Side-chain changes in a nanobody against 2-hydroxychromene-2-carboxylate isomerase

Target, 2-hydroxychromene-2-carboxylate isomerase from Pseudomonadota: MIEPDFITDLGSPNAYLVHKVLPQIESRTGARFRYRPCLLGGIFKETGNQSPFFAFADIKHKLDYEMLEVRRYVAAHDLTAFKFNSHFPMNTLTLMRMAASVELDAPDQLRAFFDAGFVGMWELDRDFTQDEVIRAHFSDAGFDADRLLARTSDTEVKAHLIANTQDAVGRGVFGMPTIFVGEEMFYGKERLAQIEAQILRQLS

Starting nanobody: QVQLQESGGGLVQAGGSLRLSCAASGNISLFGIMGWYRQAPGKEREFVAAIDNSGSPKYADSVKGRFTISRDNAKNTVYLQMNSLKPEDTAVYYCASKITQYWGQGTQVTVSS

Predicted complex (target, then binder):
């Protein structure tokens, strides 16, 4: 079984777009993507990168093209629930510490945690800077949100998210979405055909 | 309903200063990325400055060192301080949230020689 790594943060709209398409690749290939919680803001700090939605602000036409590519992706995959979050960009430190705690405590629930968070962020326009909004949303999704929020202050959880993020930077990650198939790195929502081809090569 | 409203434009002599303001109503969060753009007669609209949610700015080379973008989240307002104005700065200035496609109506800035 091939288990590609999906380096992801709930605050990335392009990570949401990839997340929604990965099940099709899993169904076709038998691969299972391993969701790896990393803090995108930490990756940006360590690499000197920025969100493309700000980095291209001073480049004529390029932000318009980035938004065109989002619309193309949404249309091609029939992702009609997608809405750009009105609170973007959002500090996701609390959410990603919650994800890190799920990875430590209940790793078989990690995929469901990301699915619930991505829906809240990119389909329901949730303001996840507010703990009460986080609590209500994840409780409705079947998580013990009080426990997850409490875990975010634990030294073990903070260290785990830092370690995941530092490991990703050490592997060459500079942004999201990023997927590893073995040692092969793929960056961007537009690489899914290449990712699938690489999975199939490694299965043979 | 969402509206962006610019103010502070006008006529000024070369070397002078103006401060533009952009206020939002409705459900626009100015916690996001905001920008100023300008369009001179017969020219395409061009980037002037942008500011992200942390207050980090970007500037077009033509205005760097003369213009300052800032934000006041409590007032839901973005500003453009324009110093050392030149005749080539004459344009209609637009405030925008480009990602969400909200644009103001524009304010005229005219710099006389």
């Amino acid at each position: 079984m091939i288990e590609p790594d999906f380096i992801t943060d709930l605050g990335s709209p392009n990570a949401y777009l990839v997340h929604k398409v990965l099940p099709q690749i899993e169904s076709r290939t038998g691969a299972r993507f391993r969701y790896r919680p990393c803090l995108l803001g930490g990756i940006f700090k360590e690499t000197g990168n920025q969100s493309p939605f700000f980095a291209f602000a001073d480049i004529k036409h390029k932000l318009d093209y980035e938004m065109l590519e989002v619309r193309r992706y949404v249309a091609a995959h029939d992702l009609t629930a997608f809405k750009f979050n009105s609170h973007f960009p959002m500090n996701t430190l609390t959410l990603m510490r919650m994800a890190a705690s799920v990875e430590l405590d209940a790793p078989d629930q990690l995929r469901a945690f990301f699915d619930a968070g991505f829906v809240g962020m990119w389909e329901l326009d949730r303001d996840f800077t507010q703990d009460e909004v986080i609590r209500a949303h994840f409780s409705d999704a079947g998580f013990d949100a009080d426990r997850l929020l409490a875990r975010t202050s634990d030294t073990e959880v903070k260290a785990h998210l830092i370690a995941n993020t530092q490991d990703a930077v050490g592997r060459g990650v500079f942004g999201m979405p990023t997927i590893f198939v073995g040692e092969e790195m793929f960056y961007g929502k537009e690489r899914l055909a290449q990712i699938e081809a690489q999975i199939l090569r490694q299965l043979s | 309903q969402v509206q962006l409203q610019e103010s502070g434009g006008g006529l000024v002599q070369a070397g002078g200063s103006l401060r533009l303001s952009c206020a939002a109503s409705g459900n626009i969060s100015l916690f996001g990325i905001m920008g100023w753009y300008r369009q001179a007669p017969g020219k395409e609209r061009e980037f002037v400055a942008a500011i992200d949610n942390s207050g980090s700015p970007k500037y077009a080379d033509s205005v760097k060192g003369r213009f300052t973008i800032s934000r006041d989240n409590a007032k839901n307002t973005v500003y453009l301080q324009m110093n050392s104005l030149k005749p080539e700065d004459t344009a209609v200035y637009y405030c925008a949230s480009k990602i969400t496609q909200y644009w103001g109506q524009g304010t005229q800035v005219t710099v006389s020689s």

The site comprises target loops at Q50–D58 and F84–N91 and a helical surface from K60 to R71. Initially, binder I33 and I99 meet target phenylalanines, framework F47 rests against target A57 and D58, and binder E44 and K98 form salt bridges with target K60 and D64. Numbering is sequential, not by an antibody scheme. All structures and binding effects are computed, not measured, and each mutant is built from and compared with the best design so far.

The first mutant combines G32->R, N53->S and S56->R. Binder G32 grazes target F88 and P89, N53 hydrogen-bonds to the P89 backbone, and S56 grazes target F54. The set is predicted to be deleterious. No reliable pose emerges, and no single change can be blamed.

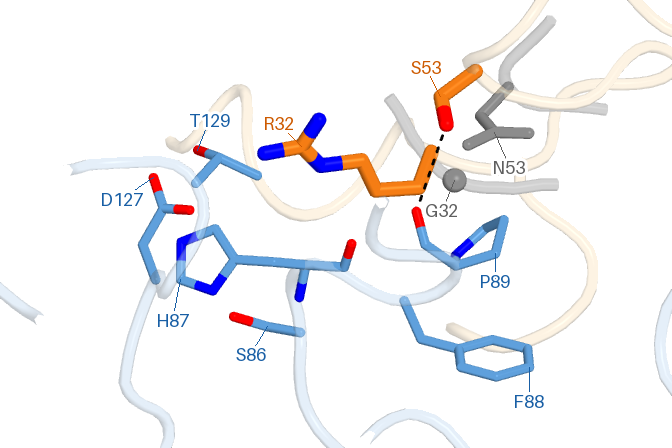
G32->R and N53->S near target S86, H87, F88 and P89, with old side chains gray, new ones orange and target residues blue. Here and below, any dashes link polar atoms that lie close in one sampled model; the text follows the consensus of the predictions, so the two can differ.

N53->R, K98->L and I99->V alter the binder's contacts with target P89, with L63 and D64, and with F53, M67 and F84, respectively. Together they are expected to hurt. The binder's placement becomes uncertain, possibly because polar bonds and hydrophobic bulk are removed at once.

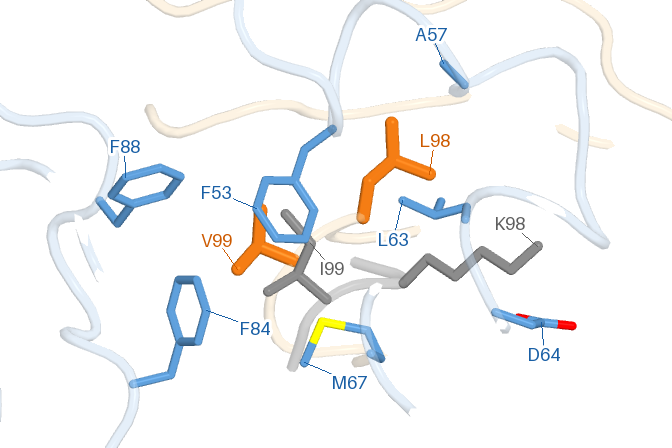
I99->V and K98->L near target F53, L63, D64, M67 and F84.

S56->N enlarges a CDR2 residue at the edge of target F54. It is predicted to be neutral and is not kept. Asparagine makes the same marginal contact, and the loss of the hydrogen bond from binder K58 to target Q50 appears to cost little.

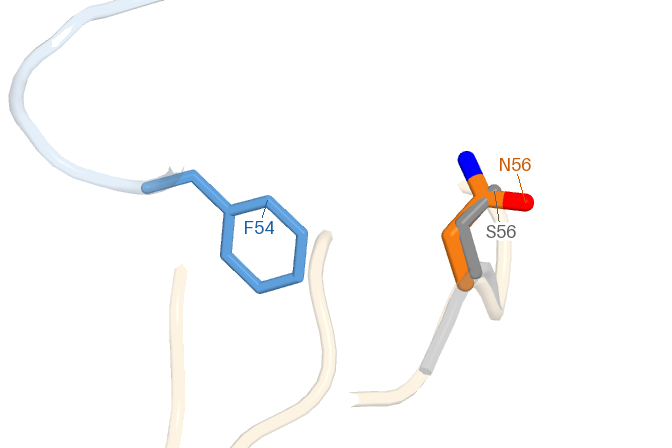
S56->N beside target F54.

The next mutant carries L30->V, K98->L and T100->S. Of these binder residues, only K98 steadily touches the target, at L63 and D64. The predicted effect is neutral, and the set is dropped. L98 meets target A57 and L63, binder Y37 bonds to the A57 backbone, and binder K58 trades target Q50 for D58 and the A55 backbone. These gains may offset the lost salt bridges to target D64 and K60.

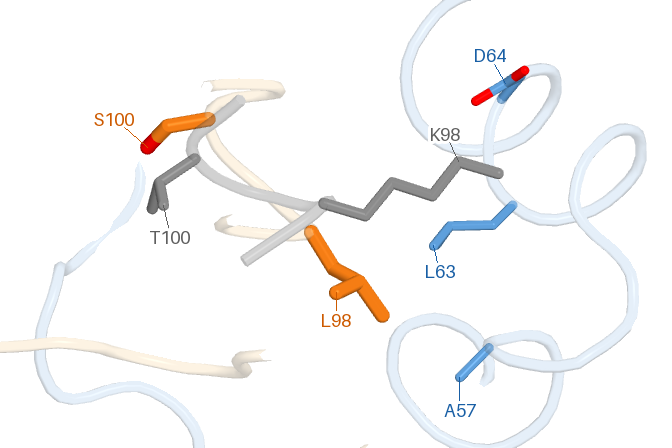
K98->L and T100->S near target A57, L63 and D64.

S54->L replaces a CDR2 serine that has no lasting target contact. The change is predicted to be beneficial and is carried forward. Leucine also stays clear of the target, but binder I33 now reaches target F88, so the benefit may be indirect.

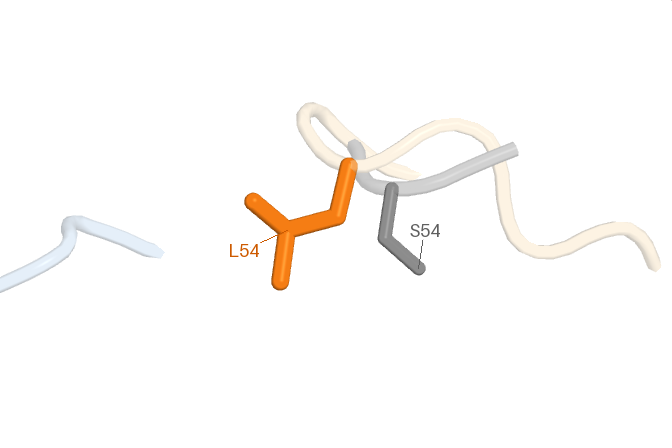
S54->L, with no target residue close enough to be drawn.

K98->L alone removes the CDR3 lysine paired with target D64. It is predicted to destabilize the complex. Leucine again meets target A57 and L63, and the new bonds from binder Y37 and K58 recur, but here they apparently do not repay the lost charge pair.

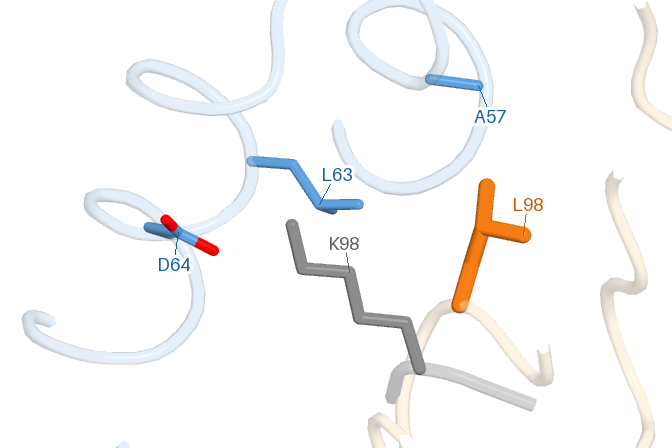
K98->L near target A57, L63 and D64.

F31->Q replaces a CDR1 ring lying against target S86. This change is expected to hurt. Glutamine finds no stable partner, and binder I33 exchanges target F88 for F53, suggesting that the ring helps seat CDR1 in this design.

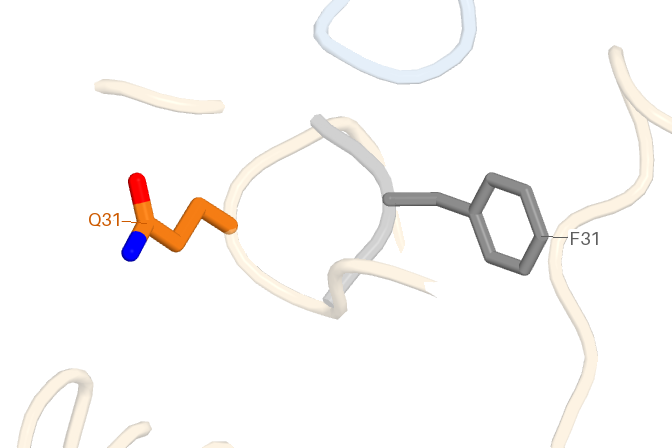
F31->Q, with the old binder overlaid on the new pose and no target residue close enough to be drawn.

F31->Y, S56->Y and I99->N affect binder residues touching target S86, F54 and the F53/M67/F84 cluster, respectively. The combination is predicted to be strongly deleterious. Its binding mode is unresolved. A polar amide in the hydrophobic cluster is a plausible cause, although the tyrosines may contribute.

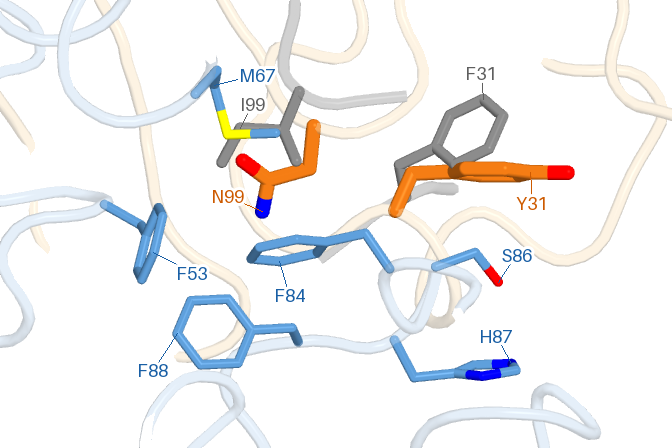
I99->N and F31->Y, overlaid on the earlier pose, near target F53, M67, F84 and S86.

Another mutant joins A50->W, K58->Y and K98->R. Binder A50 lightly contacts target F54 and A57, K58 touches Q50, F54 and A55, and K98 pairs with D64. A large destabilization is predicted. No dependable pose is found; the added rings may crowd the target's F54 loop, but neither is tested alone.

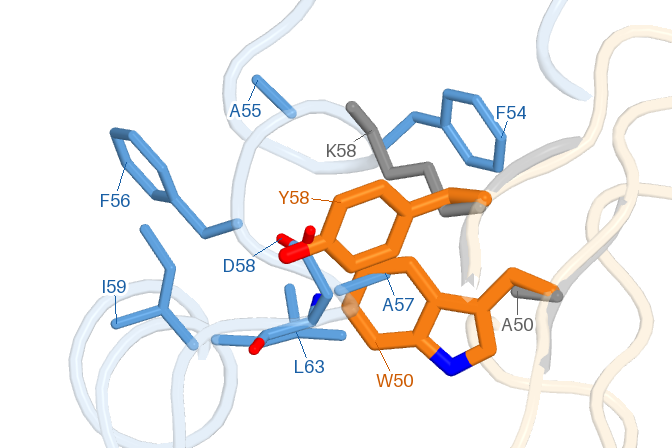
K58->Y and A50->W, overlaid on the earlier pose, near target F54, A55, A57 and D58.

P57->T replaces a CDR2 proline that only brushes target F54. It is predicted to stabilize the complex greatly and is retained. Threonine makes no closer contact, but binder A50 now lies against target F54, N53 bonds to the H87 backbone, and L54 reaches P89. Removing proline's backbone constraint probably lets CDR2 settle onto both target loops.

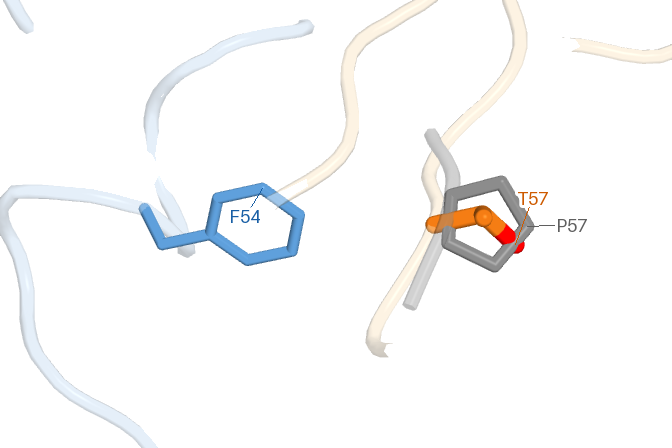
P57->T beside target F54.

G32->N adds a side chain to a binder glycine that now shares a backbone hydrogen bond with target S86. The prediction is strongly deleterious. N32 touches target F88 and binder K58 gains bonds to the target backbone, but the S86 bond disappears, along with binder F31's contact with S86, I33's with P89 and A50's with F54. This arrangement of CDR1 seems to leave little room for a side chain.

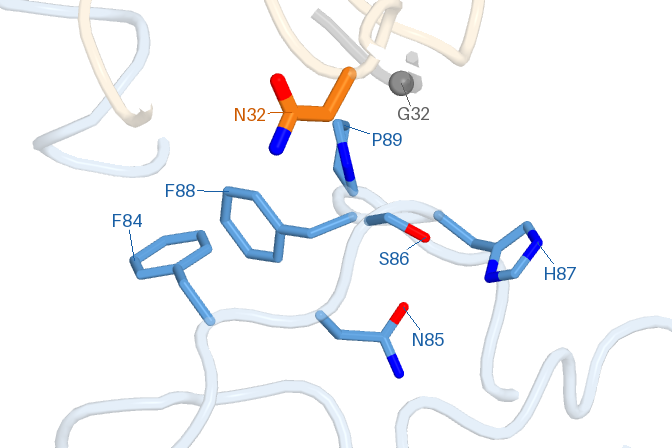
G32->N near target N85, S86, F88 and P89.

L54->F, T57->M and I99->R are made together. Binder L54 lies against target P89 and N91, T57 skims F54, and I99 occupies the F53/M67/F84 cluster. The mutant is expected to hurt considerably. It cannot be placed reliably; burying arginine is a likely liability, though the changes cannot be separated.

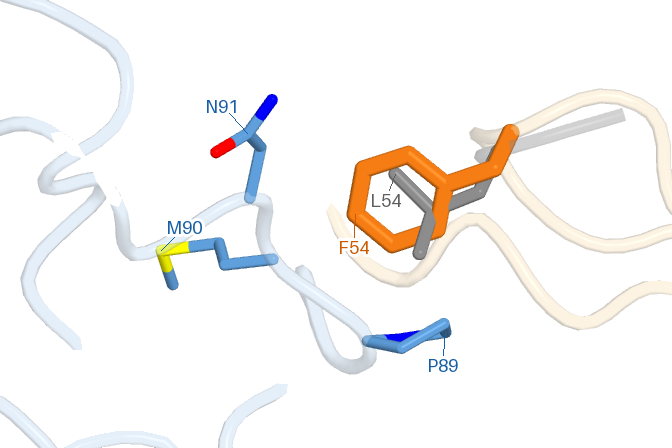
L54->F, overlaid on the earlier pose, near target P89, M90 and N91.

I99->E changes only the binder isoleucine nestled among target F53, M67 and F84. It is predicted to be highly deleterious. Once more the pose is undefined, probably because a carboxylate sheds water there without finding a partner. The result fits the losses in the mutants carrying asparagine or arginine at this position.

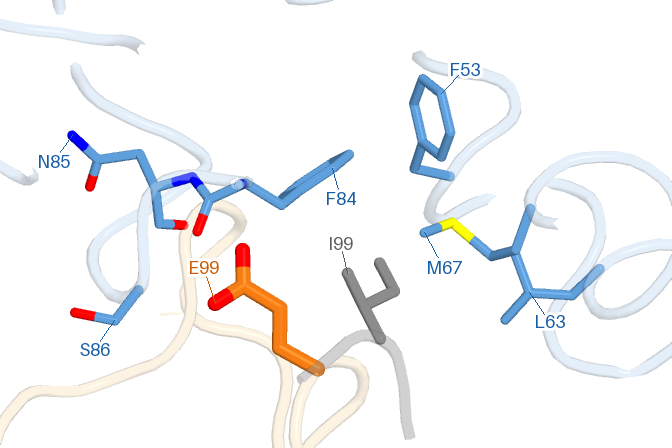
I99->E, overlaid on the earlier pose, near target F53, L63, M67 and F84.

D52->M replaces a CDR2 aspartate touching target F54 and P89. Marked destabilization is predicted. Methionine keeps both contacts, but binder A50 loses F54, and N53 and L54 lose P89. The short, polar aspartate may hold CDR2 in shape.

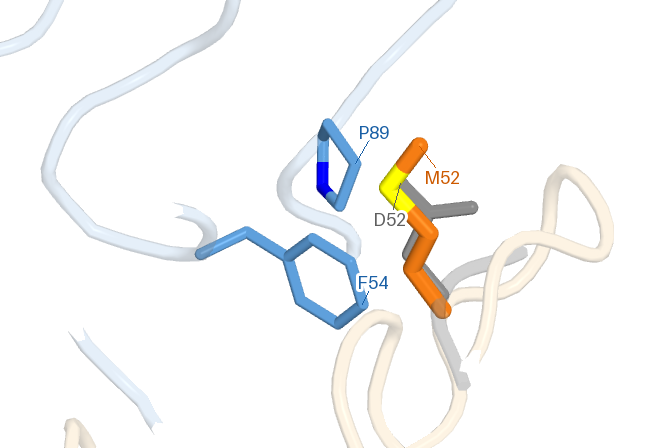
D52->M near target F54 and P89.

I28->P, S29->V and K98->L alter two CDR1 residues with no consistent target contact and the lysine paired with target D64. The combination is predicted to be beneficial, and all three changes are kept. P28 and V29 take over target S86 from binder F31 and G32. L98 meets target A57, K60 and L63, while binder Y37 engages A57 and K60, and the salt bridges to D64 and K60 are lost. Since K98->L alone was predicted to hurt an earlier design, its value probably depends on its surroundings, and no one change can be credited.

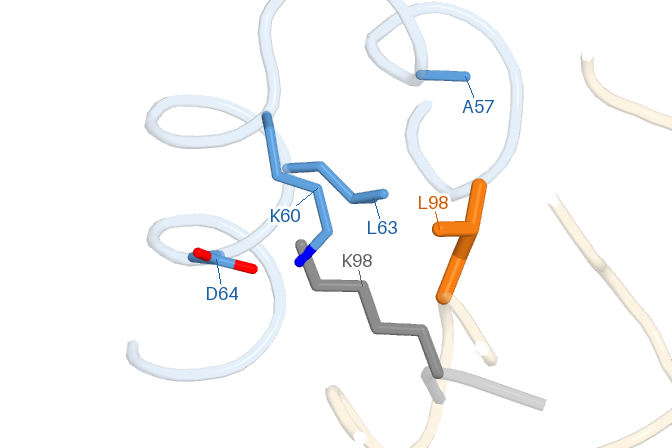
K98->L near target A57, K60, L63 and D64.

G32->N is made on this design, where the binder glycine only grazes target F88 and P89. Here it is expected to help, and it is kept. N32 lies against F88 and hydrogen-bonds to the backbones of target N85 and F88. The contrast with the earlier result probably arises because CDR1 has already shifted, so asparagine adds bonds with no S86 bond to sacrifice.

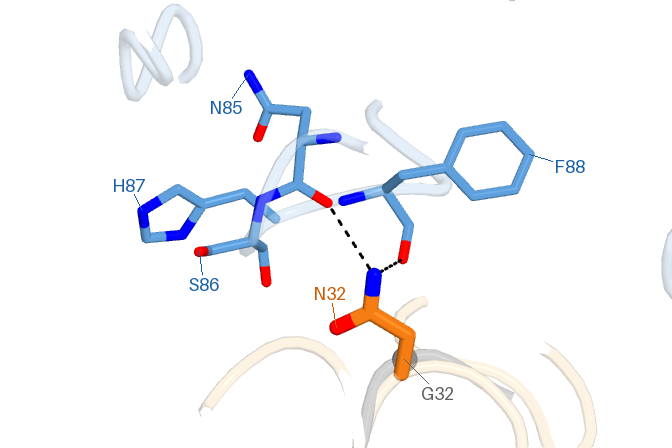
G32->N near target N85, S86, H87 and F88.

D52->L puts a branched hydrocarbon in place of the binder aspartate contacting target F54 and P89. The change is predicted to be strongly deleterious. Leucine retains both contacts, so they do not explain the loss. As with methionine, a structural role for aspartate is plausible.

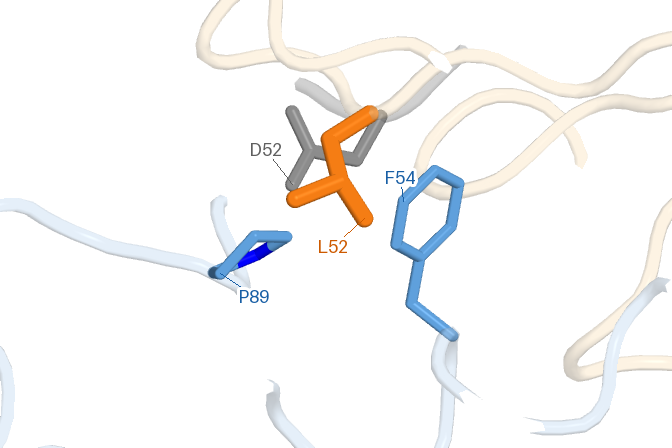
D52->L near target F54 and P89.

The best design overall carries I28->P, S29->V, G32->N, S54->L, P57->T and K98->L. It is predicted to form a much more stable complex than the starting nanobody, and its interface is modelled with confidence.

Final sequence: QVQLQESGGGLVQAGGSLRLSCAASGNPVLFNIMGWYRQAPGKEREFVAAIDNLGSTKYADSVKGRFTISRDNAKNTVYLQMNSLKPEDTAVYYCASLITQYWGQGTQVTVSS

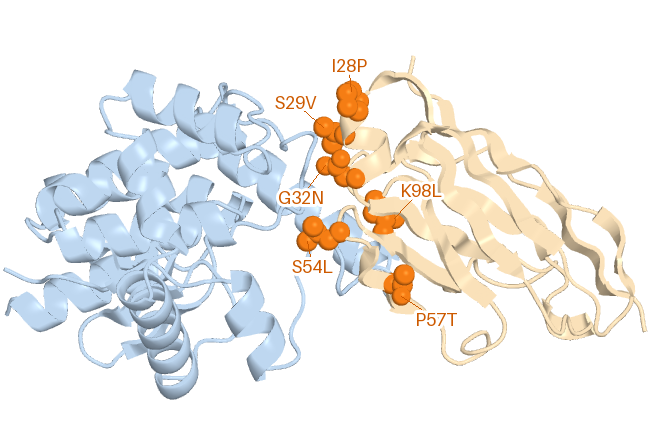
The final complex, with the target pale blue, the binder pale orange and side chains that differ from the start as orange spheres.

For this target, the predictions favor hydrophobic cover of its phenylalanines, combined with hydrogen bonds to its loop backbones. Binder I99 fills the cluster of target F53, M67, F84 and F88, while binder I33 spans F53, F54 and P89. In CDR2, they favor aspartate at 52, leucine at 54 and threonine over proline at 57, with N53 and K58 bonding to the backbones of target H87 and A55. Leucine at binder 98 and asparagine at 32 are favored only in the design that also carries P28 and V29. Around this core, binder Y37, F47 and W103 cover target A57, D58 and K60, and Q101 bonds to target D64 and R71. The predictions disfavor charged or polar residues at binder 99, larger hydrophobic residues at 52, glutamine at 31 while its ring contacts target S86, and asparagine at 32 while that backbone is bonded to S86.